How does a helical protein grip a surface that offers small residues, exposed backbone and a few charges? That is the problem posed by the bacterial copper chaperone CopZ, where the site joins a cysteine-bearing stretch to an acidic helix end and its adjoining loop.

Target sequence: MTTATIPVQGMTCQGCVNSVTKALNTVDGVNKVEVSLENNQAKVTYDEAKASVLELKTAIEDAGYDVE

Starting minibinder, 85 residues: SRREEKRKIALDHFKDMLEGLEDELGIEDNPEAEDVYEDVFEELVEENGVEFDEDLTDKEIKRMIIEVFARNEEDIKRRVRERLS

The two are predicted to dock like this:
Amino acid sequence: MTTATIPVQGMTCQGCVNSVTKALNTVDGVNKVEVSLENNQAKVTYDEAKASVLELKTAIEDAGYDVE
Amino acid sequence: SRREEKRKIALDHFKDMLEGLEDELGIEDNPEAEDVYEDVFEELVEENGVEFDEDLTDKEIKRMIIEVFARNEEDIKRRVRERLS
């Protein structure tokens, strides 16, 4: 397991936090998702044998947000 | 139609944003929740003049819903709570 911190732009409400959380939890191998509206970021603990940071970023962008 | 497909994408995203609030709303495991979410979605789409242009990408559709949701979050919660309580 490893943890990635991904900056996320466009999260402006609690519903936004929920959609990012849900999107990340659909990625196989994701163990824990902590999304922070205050810090504009998603902290994801995941199995690096199953998922990659690129897949995590893609999931967030597919939900309608920008990642840097 | 492709417009209906875009509307479905928007509705699904709206539901995703609301479902994470079910604990706060006190409506966990309510079998009527999805119908109410759809009703509220349709009201907000009409009230905010949202159009599901078939040429918009899925991401653009989701961004439209994110903006509507963010502007109306407290009103959305109130409408849902009133109908499911």
């Amino acid at each position: 397991m490893t943890t990635a911190t991904i900056p996320v732009q466009g999260m402006t409400c609690q519903g936004c936090v929920n959609s990012v959380t849900k999107a990340l939890n659909t990625v196989d191998g994701v163990n824990k998702v902590e999304v922070s509206l205050e810090n504009n970021q998603a902290k994801v603990t995941y199995d690096e044998a199953k998922a990659s940071v690129l897949e995590l970023k893609t999931a967030i962008e597919d939900a309608g947000y920008d990642v840097e | 139609s492709r417009r209906e497909e875009k509307r479905k994408i928007a509705l699904d995203h709206f539901k995703d944003m609301l479902e994470g609030l079910e604990d706060e709303l006190g409506i966990e495991d309510n079998p009527e929740a999805e119908d109410v979410y759809e009703d509220v979605f349709e009201e907000l789409v009409e009230e905010n003049g949202v159009e599901f242009d078939e040429d918009l990408t899925d991401k653009e559709i989701k961004r439209m819903i994110i903006e509507v949701f963010a502007r109306n979050e407290e009103d959305i919660k109130r409408r849902v709570r009133e109908r499911l309580s």

Every structure and outcome here is computed, with effects drawn from comparing modelled interfaces, and nothing is measured. The binder starts with helix 1 along target Gln14 to Lys22, also reaching Ala63, and helix 3 running from target Glu61 through Asp66 across to Cys13. Edits are always to the binder, and each mutant is built on and compared with the running best, initially the starting design.

Problem. What is the verdict on I66W?

Solution. It is predicted to be strongly detrimental. Binder Ile66, in helix 3, rests against target Gly64 and Tyr65, and with tryptophan there the complex cannot be modelled reliably. The indole is probably too bulky for a spot so close to the target's backbone.

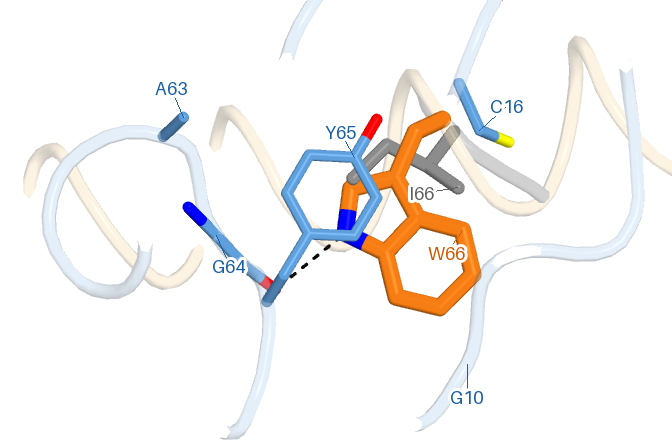
I66W near target Gly64 and Tyr65, with the old side chain gray, the new one orange and target residues blue. These views use one predicted model apiece and draw its polar contacts as dashes; the discussion ignores those that don't recur across predictions.

Problem. Is M17T with I66H a gain or a loss for binding?

Solution. The model suggests a large loss. Binder Met17, in helix 1, lies against target Gly15 and Cys16, while Ile66 covers Gly64 and Tyr65. The mutant has no dependable bound structure. Both edits make a nonpolar contact more polar, and either could be responsible.

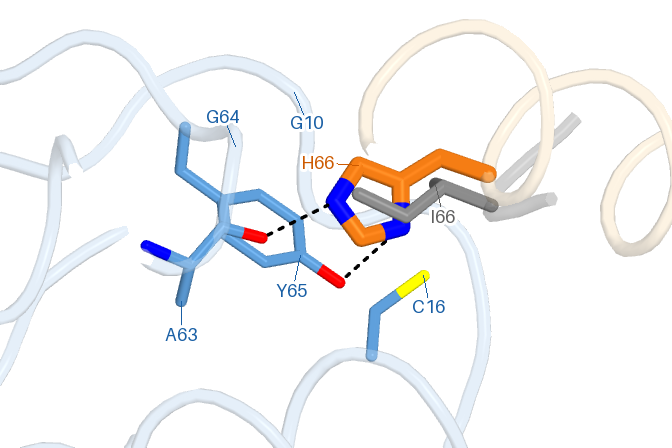
I66H near target Cys16, Gly64 and Tyr65.

Problem. What is the binding outcome of K62R with E73W?

Solution. A reduction is predicted. In helix 3, Arg62 keeps the lysine's hydrogen bond to the backbone of target Asp62. Binder Glu73 hydrogen-bonds to the backbone of target Gln14 and Gly15, whereas Trp73 only touches Cys13. Other contacts shift too, with binder His13 leaving target Ala63. The lost hydrogen bonds may matter, but the two edits cannot be separated.

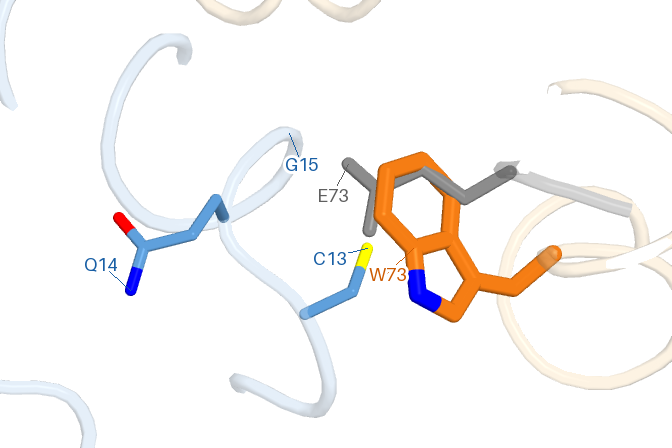
E73W beside target Cys13, Gln14 and Gly15.

Problem. Does G20N hold onto the target as well as before?

Solution. No, it is expected to hold less well. Binder Gly20, in helix 1, only grazes target Asn18, and asparagine makes fuller contact. That does not explain the decline, though burying an amide without a hydrogen bond could carry a cost.

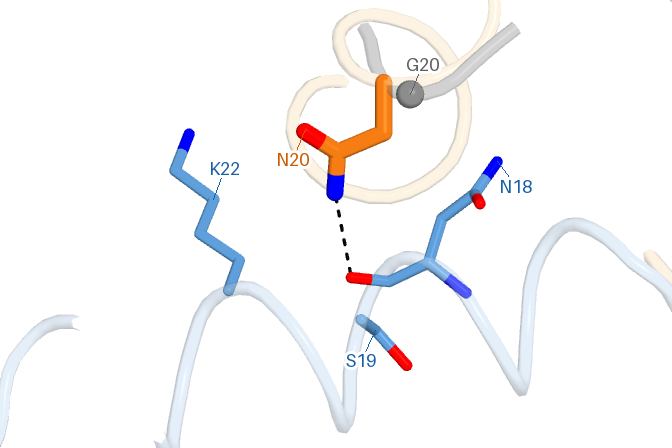
G20N beside target Asn18, Ser19 and Lys22.

Problem. What is the verdict on K59R with K62R?

Solution. The pair is predicted to be highly beneficial and becomes the running best. Binder Lys59, in helix 3, forms salt bridges with target Glu61 and Asp66. Arg59 keeps the Asp66 bridge and trades the other for hydrogen bonds to the backbone of Glu61 and Tyr65. Arg62 retains the lysine's contacts with target Asp62 and Ala63, while binder Glu73 loses its bond to target Gln14. Arginine's several hydrogen-bond donors plausibly suit the exposed carbonyls, although neither edit is tested alone.

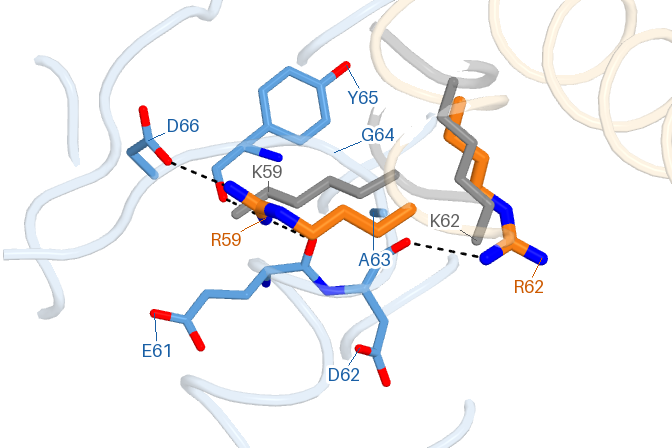
K59R and K62R along target Glu61 to Asp66.

Problem. Is L18A with E73L a gain or a loss?

Solution. It is a computed gain, and both edits join the running best. Binder position 18, in helix 1, makes no lasting target contact with either side chain. Leu73 sits against target Cys13, as the glutamate does in the preceding design. A nonpolar neighbour may suit that cysteine better, but the unchanged contacts cannot settle which edit helps.

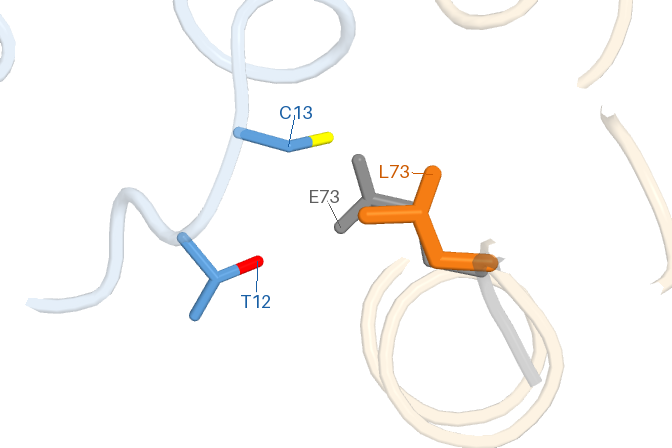
E73L beside target Thr12 and Cys13.

Problem. What is the binding outcome of R63L?

Solution. A large reduction is predicted. Binder Arg63, in helix 3, lies against target Gly64 and pairs its charge with Asp66. Leucine cannot form that salt bridge, which may be why no convincing complex emerges.

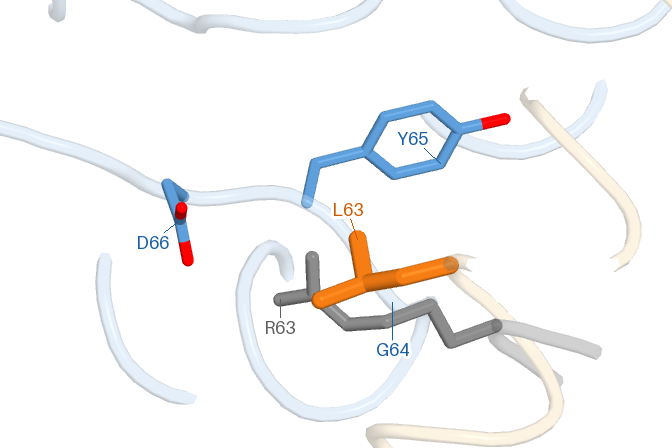
R63L near target Gly64, Tyr65 and Asp66.

Problem. Does R62Q with F69H hold on as well as before?

Solution. No, its modelled hold is far weaker. Gln62 still touches target Ala63 but loses the hydrogen bond to the Asp62 backbone. His69, also in helix 3, touches target Cys13 just as phenylalanine does. Binder His13 and Arg59 change partners as well. Losing the charged donor at 62 is a plausible cause, though the ring swap may contribute.

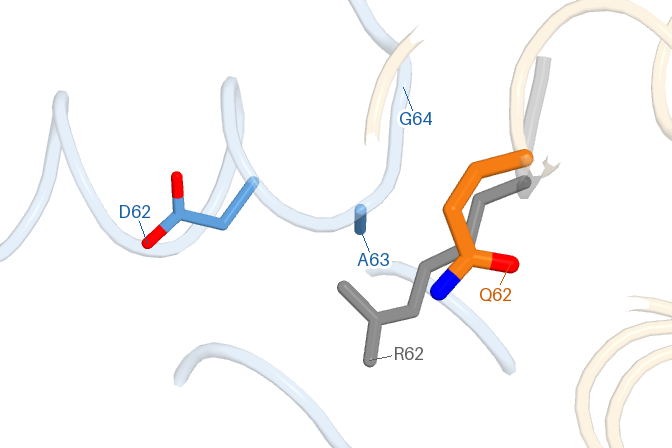
R62Q beside target Asp62, Ala63 and Gly64.

Problem. What is the verdict on H13F?

Solution. It is predicted to be beneficial and enters the running best. Binder His13, in helix 1, touches target Ala63 and hydrogen-bonds to its backbone, whereas Phe13 settles against Ser19. Binder Arg63 gains a bond to the backbone of target Gly64, and binder Phe69 leaves Cys13. The nonpolar ring and the accompanying rearrangement apparently outweigh the lost histidine bond.

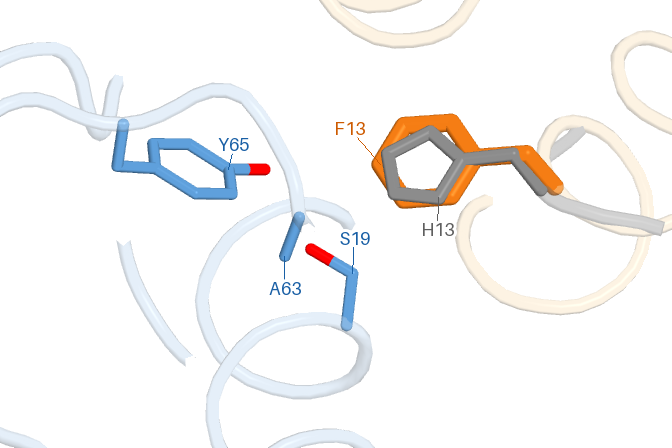
H13F among target Ser19, Ala63 and Tyr65.

Problem. Is M17H with E19Y a gain or a loss?

Solution. The prediction is a large loss. His17 keeps methionine's contacts with target Gly15 and Cys16 and adds a hydrogen bond to Tyr65. Tyr19, also in helix 1, gives up glutamate's salt bridge to target Lys22 and finds no stable partner. Binder Arg59 also loses its bond to the target Tyr65 backbone. The missing charge pair and the polar ring at 17 are both suspects.

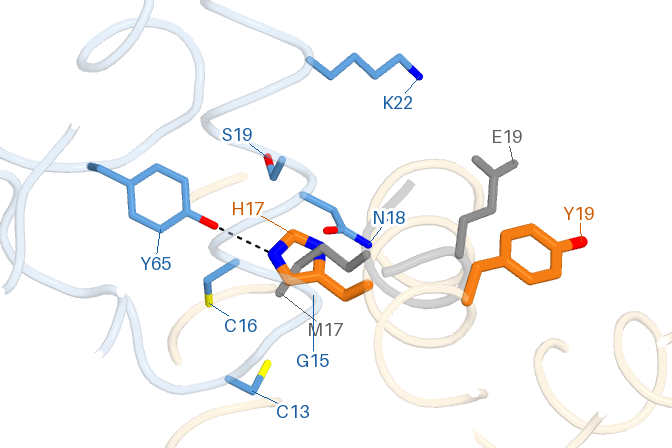
M17H and E19Y near target Gly15, Cys16, Lys22 and Tyr65.

Problem. What is the binding outcome of R62S?

Solution. A large reduction is computed. Ser62 still touches target Ala63, but the hydrogen bond to the Asp62 backbone disappears, as it does with glutamine. Binder Ala70 also slips off target Thr12. This lone edit supports the inference that position 62 needs a long, positive donor at the end of the target's helix.

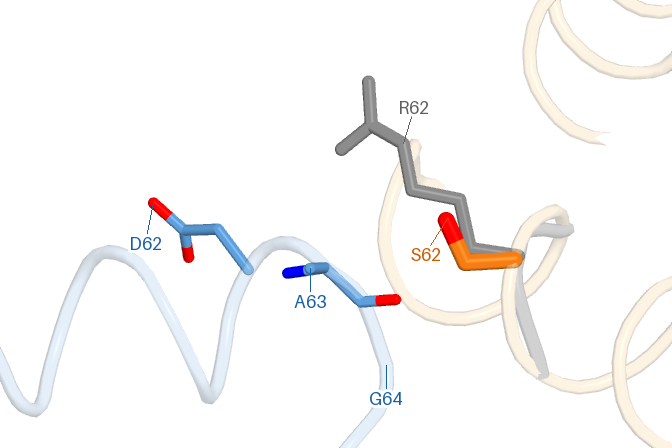
R62S beside target Asp62, Ala63 and Gly64.

Problem. Does R59M hold on as well as before?

Solution. No, it is predicted to hold far less well. Binder Arg59 bonds to the backbone of target Glu61 and Tyr65 and forms a salt bridge with Asp66. With methionine, the model finds no trustworthy docking. Length alone seems insufficient without the charge and donors.

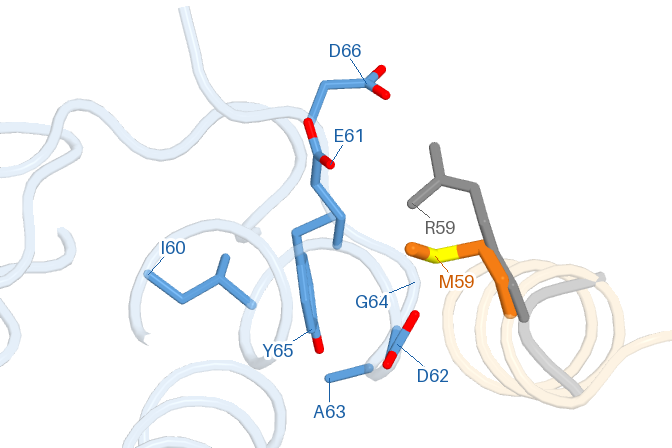
R59M near target Glu61, Tyr65 and Asp66, with the mutant laid onto the earlier design's pose.

Problem. What is the verdict on R63H?

Solution. It is expected to be strongly detrimental. Binder Arg63 hydrogen-bonds to the backbone of target Gly64 and reaches Asp66, but His63 merely brushes Gly64. Histidine is shorter and mostly uncharged, so, like leucine, it probably cannot serve this acidic loop.

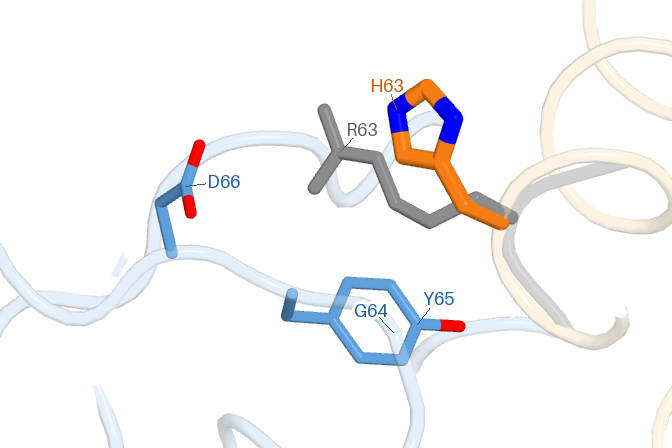
R63H near target Gly64, Tyr65 and Asp66.

Problem. Is L21F with R59Y a gain or a loss?

Solution. The model points to a large loss. In helix 1, Phe21 extends leucine's contact with target Gln14 to Cys13 and Gly15. Tyr59 keeps only the contact with target Gly64, and both binder positions 59 and 63 lose their bridges to Asp66. Given the methionine result, removing Arg59 is the likelier cause, though Phe21 is not tested alone.

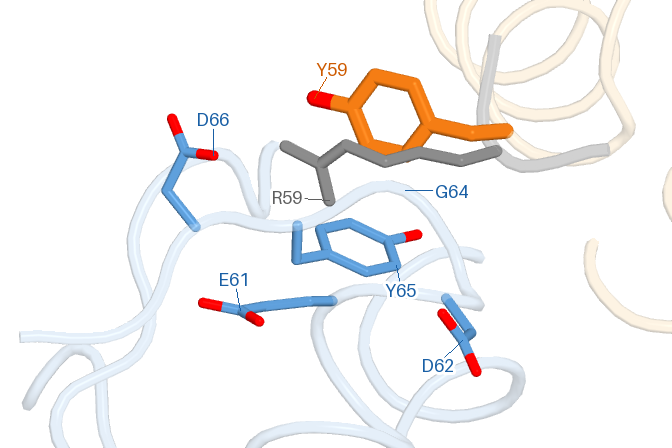
R59Y near target Glu61, Gly64, Tyr65 and Asp66.

Problem. What is the binding outcome of E24R?

Solution. A large reduction is predicted. Binder Glu24, in helix 1, makes only glancing contact with target Gln14, yet arginine there leaves the binding mode unresolved. So slight a contact does not explain the result, and the charge reversal might instead disturb the binder itself.

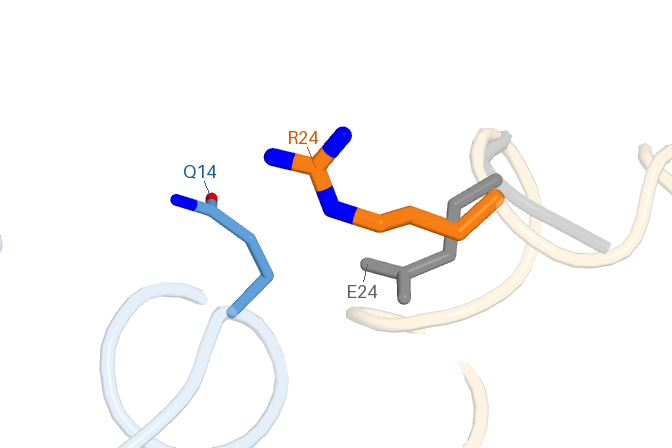
E24R near target Gln14, with the mutant laid onto the earlier design's pose.

Problem. Does F13L with I66L hold on as well as before?

Solution. No, its computed hold is far weaker. Leu13 scarcely reaches target Ser19, against which phenylalanine rests. Leu66 keeps isoleucine's contacts with target Gly64 and Tyr65, and binder Phe69 returns to Cys13. The lost ring or the altered branching at 66 could each spoil the fit.

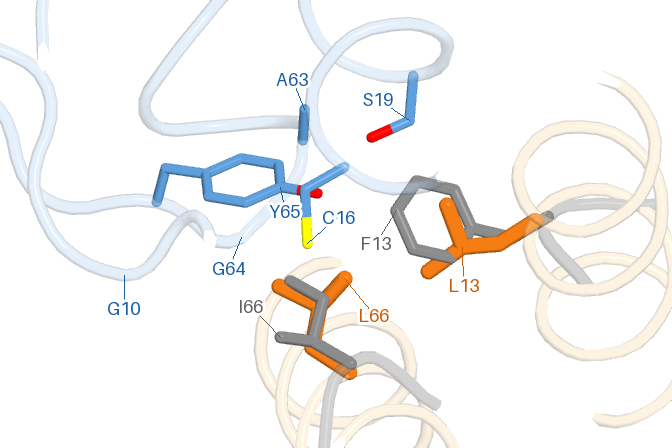
F13L and I66L near target Ser19, Gly64 and Tyr65.

The best design overall carries H13F, L18A, K59R, K62R and E73L. It is predicted to bind far better than the start, with a confidently modelled interface.

Final sequence: SRREEKRKIALDFFKDMAEGLEDELGIEDNPEAEDVYEDVFEELVEENGVEFDEDLTDREIRRMIIEVFARNLEDIKRRVRERLS

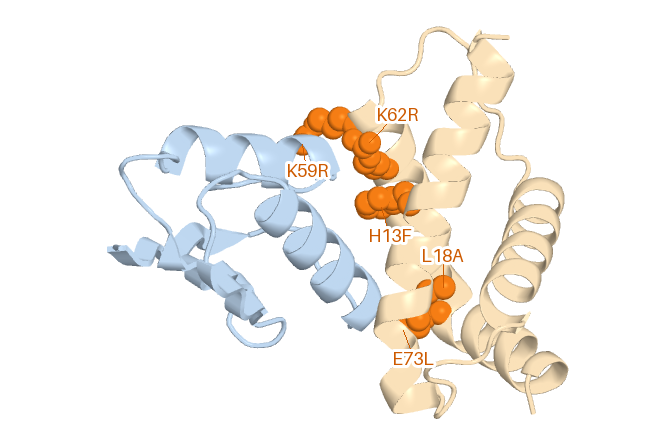
The whole final complex, with the target pale blue, the binder pale orange and side chains that differ from the start as orange spheres.

The predictions favor, above all, arginines at binder positions 59, 62 and 63, supplying positive charge and hydrogen bonds to target Asp66 and the backbone from Glu61 to Tyr65. Beside them, they favor Ile66 against target Gly64 and Tyr65, and Phe13 against Ser19. The best design also places nonpolar Met17, Leu21, Ala70 and Leu73 along target Thr12 to Cys16, and acidic Asp16 and Glu19 opposite Lys22, although these are not tested individually.

The predictions argue against neutral replacements for the three arginines, tryptophan at 66, asparagine at 20 and arginine at 24. An extra contact is no assurance of improvement, especially when a charge pair or backbone hydrogen bond is lost alongside it.